Researcher: The target is a TIR domain-containing protein from Citrus sinensis: MGSALSSSSCKYDVFINFGGGDTRDNFTSHLVAALHDRNVKTFIDEEIRRGDEISTAISDAIEASKISVIIFSEDYASSKWCLNELLKILECKGKKGQIVIPVFYEVDPSDVCYQSGSFRDPFVMHEGQFQVHPENVQKWRDGLTEASLIVGLDSMDFR

The starting minibinder is: MSEKIVELVDSFQENLQKMQEIKEMLENGEDLDDEEREELIEEYEEAMFNMENDMMEILEEVDIWEEEEEEEEQ

Structure prediction before any mutation:
Amino acid sequence: MGSALSSSSCKYDVFINFGGGDTRDNFTSHLVAALHDRNVKTFIDEEIRRGDEISTAISDAIEASKISVIIFSEDYASSKWCLNELLKILECKGKKGQIVIPVFYEVDPSDVCYQSGSFRDPFVMHEGQFQVHPENVQKWRDGLTEASLIVGLDSMDFR
Amino acid sequence: MSEKIVELVDSFQENLQKMQEIKEMLENGEDLDDEEREELIEEYEEAMFNMENDMMEILEEVDIWEEEEEEEEQ
């Protein structure tokens, strides 16, 4: 009540962006539970959304978060929803310097950077489905490349 | 991103990767005895605690930057 609450002007401390479907080993759930135990206000999108557009609620949550954590996984690029969230996260990073933390969960950062390996076939499918504008597909590729290069994690992490 | 935050993000990812590796060993651990399983569980819990600390330190660094921006407006 009498303490400084300036940091509470952000609705969330952390926004979690993760791939389509649940992680099978509950890894994301363990992370979220651990953050909640430390009173970290964490947003994780558990709603099933249809279509390509992210909701106003999701867009607002990203904008109102101190940091965004991106969990790249084997099925990440198959979700157009995740890719659109990625673009919004990168927009916030560019506009206001929001901190973005990429996590490479069982995927090679170079596969994210070049859309190879498990990231290749989803883009073949997206490019073959002309219900998606070709310029959006290129934005998704550019976004993945940009995110994979955040903070040289690949070159500094010899594991 | 500041060098402090870079170091903390690297540590955070290392701890998450360790948690993942330990979880896989526990799920696929043929021939683990009870002592080996208990040691792995302790290592998992330690990595989780370290990951939590890394995130708290990252958030503290972000709060410092946020406070500096507010002073600039005033």

How does it sit?

Modeller: Nothing here is measured; every structure and every effect on binding is a model's prediction. On binder helix 1, V9 meets target I101, L16 meets target F27 and V103, and Q20 meets target Y105 and E106. Helix 2 covers target L31, L35 and I67, with salt bridges from E52 to target R38 and from D63 to target K66.

Researcher: Does V6I leave the binder binding better or worse?

Modeller: Neither; predicted binding is about equal, so V6 stays. This helix 1 valine has no steady contact, and the larger isoleucine only grazes target V151.

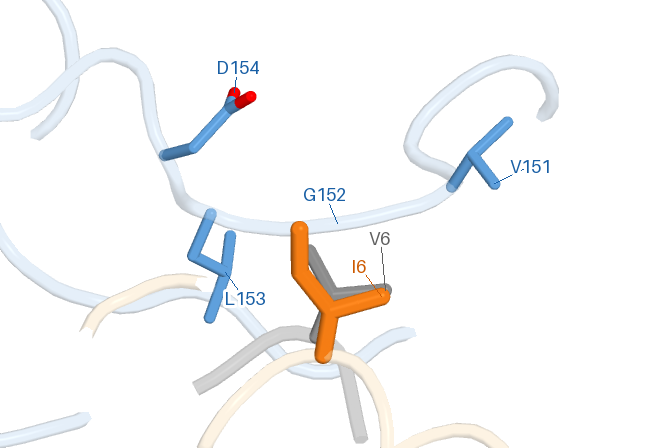
V6I near target V151 and L153, with the old side chain gray, the new one orange and target residues blue. Dashes in these pictures mark polar contacts in a single prediction; a bond that most other predictions lack is treated as absent in the text.

Researcher: Is Q13I+M19Y+L59D worth it?

Modeller: Probably not; binding is predicted to fall. No reliable pose emerges. Q13 and M19 only brush the target, whereas L59 rests against target D13, V40, K66 and I67. Aspartate there may repel target D13, though the three mutations aren't separated.

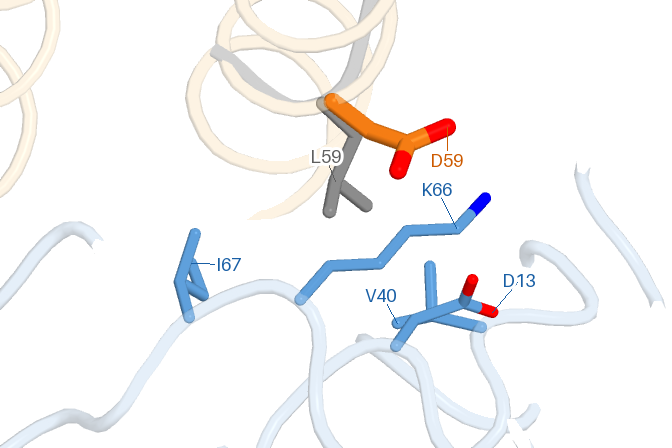
L59D overlaid on the earlier pose, with target D13, V40, K66 and I67.

Researcher: Does E3R+F12M leave the target bound more firmly?

Modeller: Yes, more firmly in the prediction, making this the best design so far. Position 3 has no steady contact either way. F12 skims target I101 and V103, while the flexible methionine settles against target L153. The pose shifts, bringing Q13 and L16 onto that same leucine as V9 leaves target I101. The contacts point to M12, but both mutations carry forward.

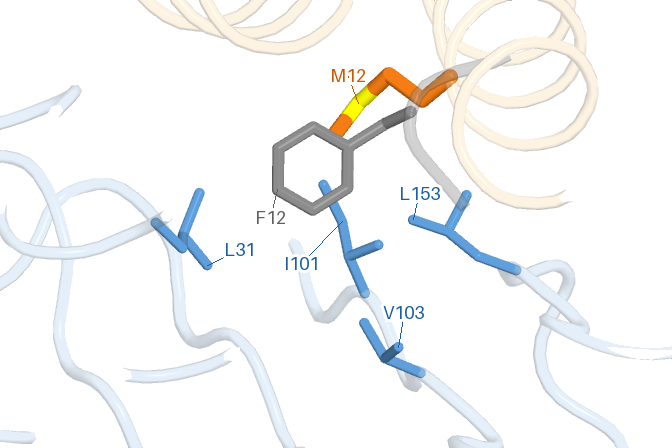
F12M among target L31, I101, V103 and L153.

Researcher: Does adding Q20I+M51F+M56W give the target a stronger partner?

Modeller: No, a far weaker one is predicted. Isoleucine cannot keep Q20's hydrogen bond to target E106. On helix 2, F51 adds target L31 and W56 stays on target R38, but the pose shifts and M12 and L16 both lose target L153.

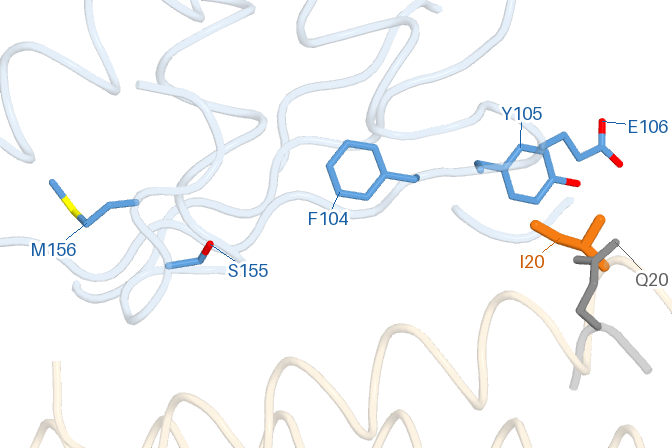
Q20I beside target Y105, E106, S155 and M156.

Researcher: Does Q20E alone make a better or a worse binder?

Modeller: A far worse one, by prediction. Glutamate has nearly glutamine's shape and hydrogen-bonds to target Y105, but it puts a negative charge near target E106, Q20's former partner. Repulsion plausibly outweighs the new contacts with target D157 and F158.

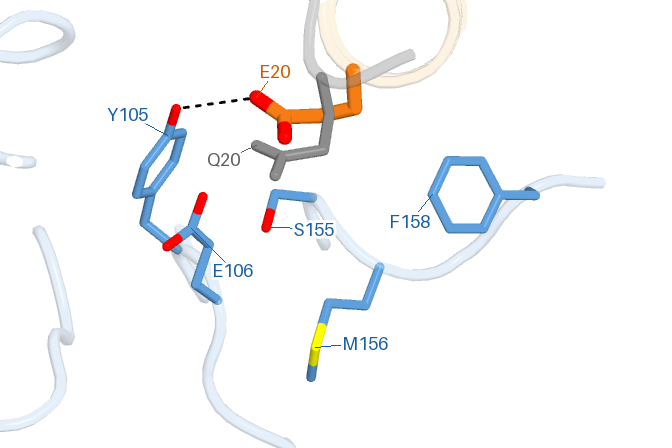
Q20E with target Y105, E106 and F158.

Researcher: Would I5R+E52N+E70V be a stronger or a weaker candidate?

Modeller: Far weaker, the model suggests, with no dependable pose. Arginine puts charge where I5 meets hydrophobic target I99, and asparagine cannot form E52's salt bridge to target R38. E70 hardly touches the target. Which mutation matters most is unresolved.

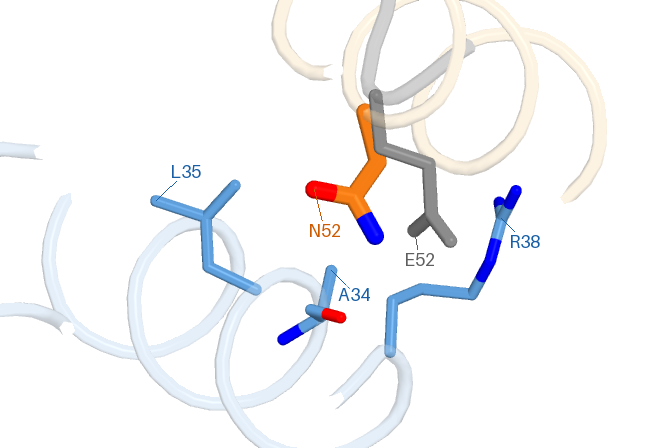
E52N overlaid on the earlier pose, with target A34, L35 and R38.

Researcher: Tell me whether M56V+E66R+E72A binds better or worse than the best design so far.

Modeller: Worse, as modelled. M56 lies against target R38, which the shorter valine scarcely reaches. R66 gains hydrogen bonds to the backbone of target K96 and G97, and position 72 stays free. Meanwhile I5 loses target I99 and Q20 loses target S155, so lost packing may outweigh the new bonds.

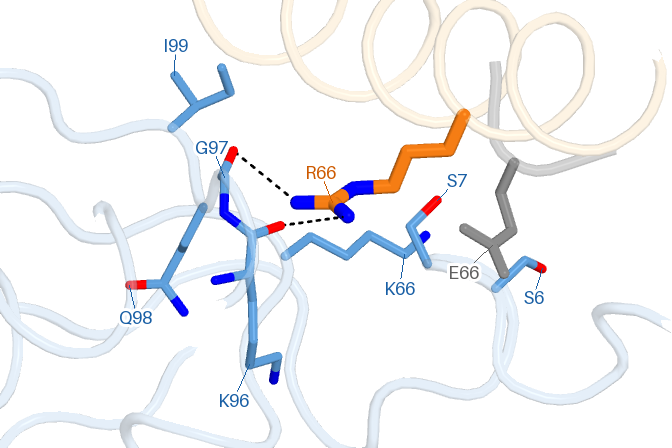
E66R near target K66, K96 and G97.

Researcher: I'm thinking about Q17M+E69L+E70L. Worth it?

Modeller: Probably not; weaker binding is expected. Methionine gives up Q17's hydrogen bond to the backbone of target D154, and neither leucine finds a steady partner. The pose shifts, taking M12, Q13 and L16 off target L153. Q17 may help hold helix 1 against that loop.

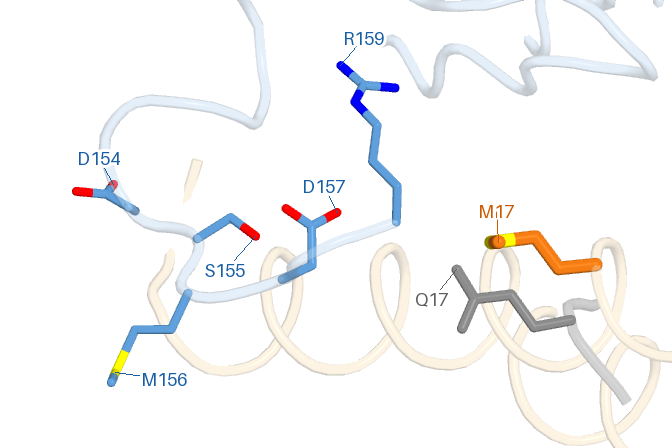
Q17M beside target D154, S155 and D157.

Researcher: I'm curious whether Q20R+E24Q+F49M holds the target more firmly.

Modeller: No, less firmly, according to the model. R20 still touches target E106 but hydrogen-bonds to the backbone of target V107 instead. Positions 24 and 49 lose faint contacts, and the binder shifts off target L153 again. Offering target E106 an opposite charge is apparently not enough in this combination.

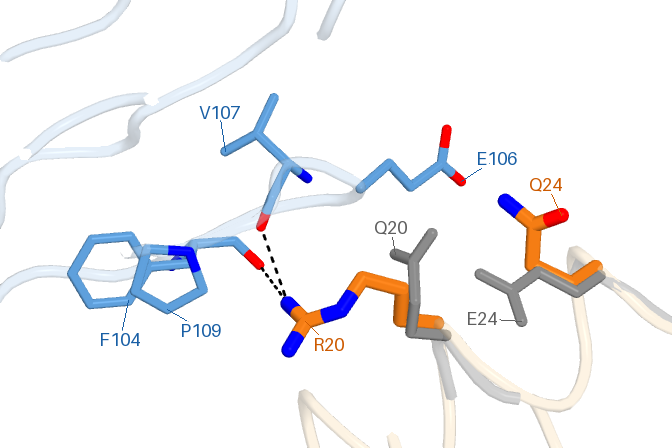
Q20R+E24Q with target E106 and V107, the old binder overlaid on the new pose.

Researcher: Could you check whether M12H gives the target a stronger partner?

Modeller: The prediction is a far weaker one, without a convincing pose. Histidine is more polar and rigid than methionine, and probably suits the hydrophobic surface around target L153 poorly.

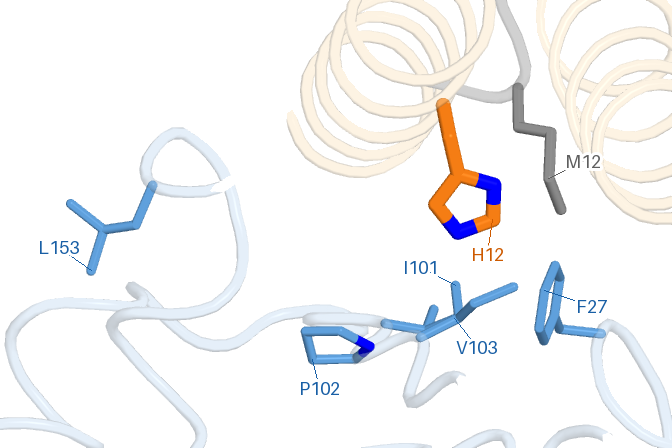
M12H among target I101, V103 and L153.

Researcher: Does Q13F+L16F+E52R turn this into a better or a worse binder?

Modeller: A far worse binder is predicted, and its placement is uncertain. F13 cannot keep Q13's hydrogen bond to the backbone of target D154, F16 may crowd leucine's place between target F27 and L153, and R52 would face the like charge of target R38. Any of these could contribute.

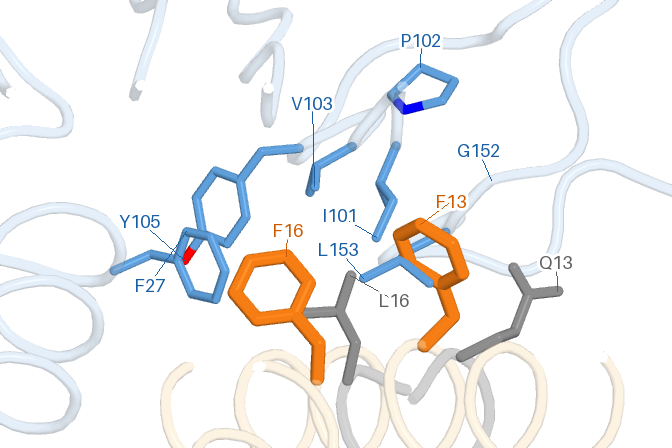
Q13F+L16F overlaid on the earlier pose, with target F27, V103 and L153.

Researcher: Would the E52A variant be stronger or weaker?

Modeller: Stronger, it seems from the prediction, so E52A joins E3R+F12M in the best design so far. Alanine gives up the salt bridge yet still nestles against target A34 and R38. On helix 1, M12 gains target I101, and L16 gains target Y105 and D154. A small side chain here may let the whole binder seat more closely.

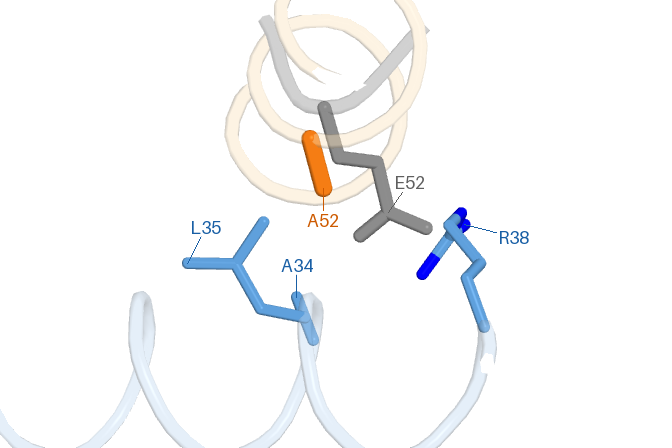
E52A facing target A34, L35 and R38.

Researcher: On that design, does M56V+L59S leave binding better or worse?

Modeller: Neither; computed binding looks about equal, and the pair isn't kept. V56 only brushes target R38 and V40. Serine trades leucine's packing on target V40 and I67 for hydrogen bonds to target D13 and K66, which may offset the losses.

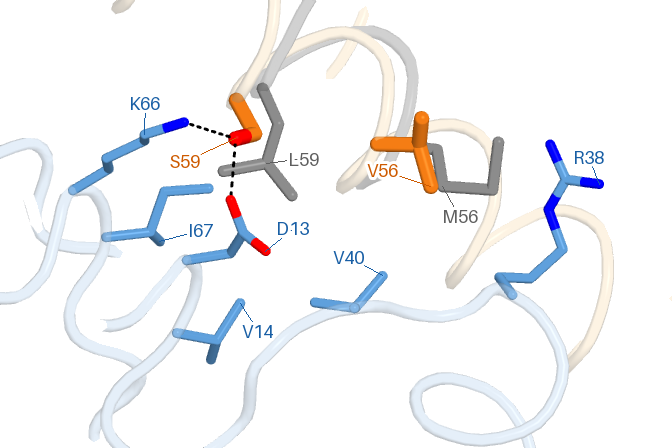
M56V+L59S with target D13, R38, V40 and K66.

Researcher: Is L16K worth making?

Modeller: Probably not; binding is predicted to fall sharply, and no trustworthy pose remains. L16 sits among target F27, Y105 and L153 through S155. Burying lysine's charge in that largely hydrophobic site is likely costly.

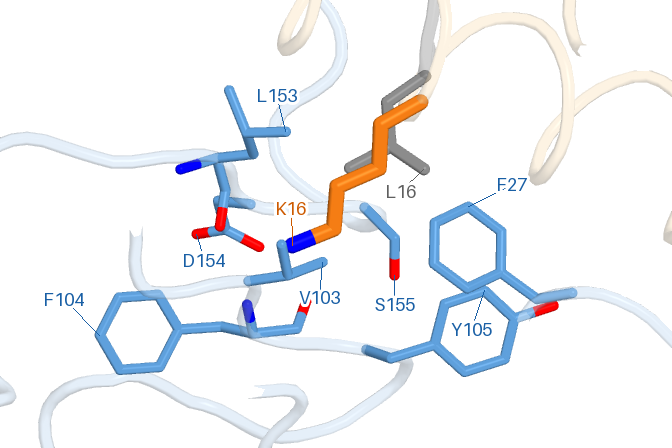
L16K overlaid on the earlier pose, with target F27, Y105 and L153.

Researcher: Would A52P+L59S leave the target bound more firmly?

Modeller: No, far less firmly as modelled, with no settled pose. Since S59 is tolerated alongside M56V, suspicion falls on proline. It lacks a backbone amide hydrogen and could distort helix 2 where A52 meets target A34 and R38.

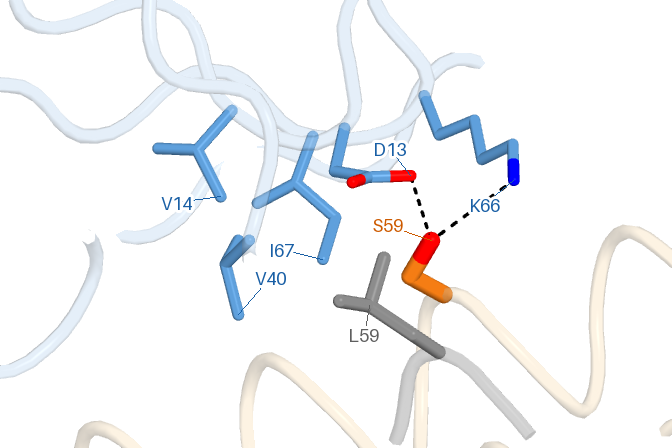
L59S near target D13, V40, K66 and I67.

Researcher: Does V6F+M55I+L59S give the target a stronger partner?

Modeller: Yes, a stronger one is predicted, and all three enter the best design so far. F6 reaches target V151, where valine has no steady contact. I55 keeps target L35 but drops methionine's contacts with target V14 and I67, while S59 hydrogen-bonds to target D13 and K66. Helix 2 also gains packing on target L31, L35 and V40. No single mutation can take the credit.

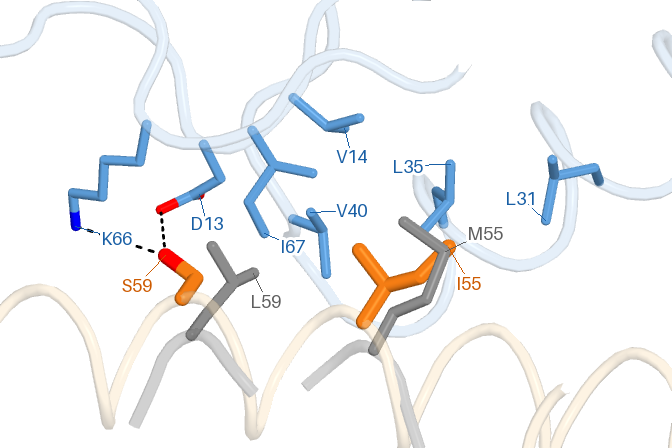
M55I+L59S with target D13, L35, K66 and I67.

Researcher: Could you assess whether adding M19L+N53D+I58L makes a better or a worse binder?

Modeller: Neither; predicted binding stays comparable, so these are left out. L19 keeps methionine's contact with target F27, D53 turns a hydrogen bond to target R38 into a salt bridge, and L58 adds target I101. L16 loses target Y105, perhaps cancelling the gains.

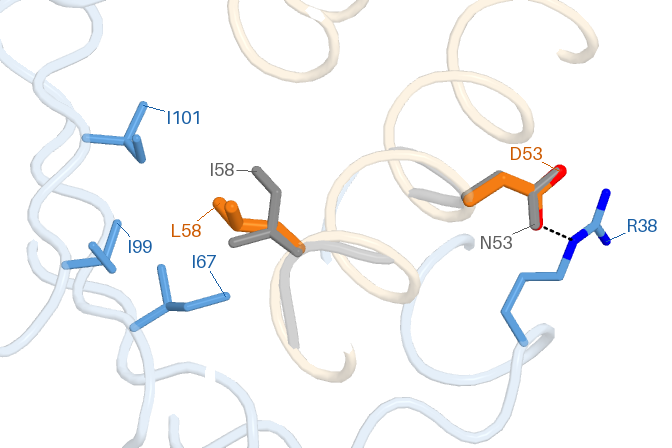
N53D+I58L with target R38, I67 and I101.

Researcher: Would M19L+S59H be a stronger or a weaker candidate?

Modeller: Weaker, the prediction suggests. L19 again touches target F27, and L16 again loses target Y105. Histidine keeps serine's hydrogen bond to target D13 but not the one to target K66, which gains a salt bridge with binder E66. The bulkier ring may fit less well, though it isn't tested alone.

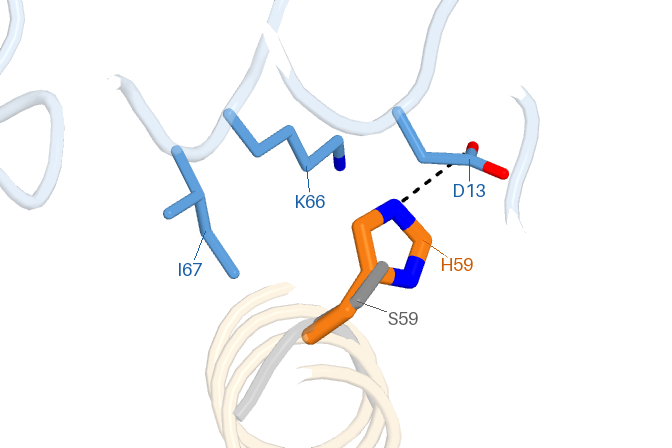
S59H beside target D13, K66 and I67.

Researcher: Which design comes out best overall?

Modeller: The one carrying E3R+V6F+F12M+E52A+M55I+L59S, which has a confidently modelled interface and is predicted to bind far better than the start: MSRKIFELVDSMQENLQKMQEIKEMLENGEDLDDEEREELIEEYEEAMFNMANDIMEISEEVDIWEEEEEEEEQ

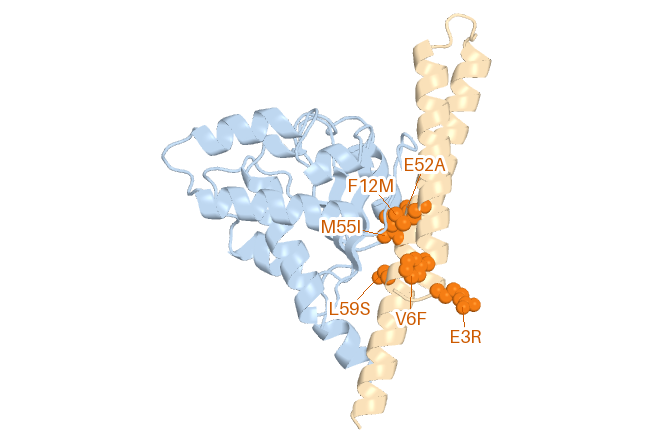
The final complex, with the target pale blue, the binder pale orange and side chains that differ from the start as orange spheres.

Researcher: So what does this target want from a binder?

Modeller: On helix 1, the predictions favor hydrophobic side chains of suitable size: methionine at 12 against target I101 and L153, leucine at 16 between target F27 and L153, and possibly phenylalanine at 6 on target V151. Beside them, glutamines at 13 and 17 hydrogen-bond to the backbone of target D154, and glutamine at 20 to target E106.

On helix 2, they favor a small alanine at 52 against target A34 and L35, with nonpolar residues at 48, 51, 55, 56 and 58 covering the surrounding surface. Polar groups serve the charged edge: N53 for target R38, S59 for target D13 and K66, and D63 for target K66.

They argue most clearly against histidine at binder position 12, lysine at 16 and glutamate at 20, and, less directly, against proline at 52. Extra salt bridges bring no dependable predicted gain, whereas designs that pull helix 1 off target L153 consistently fare worse.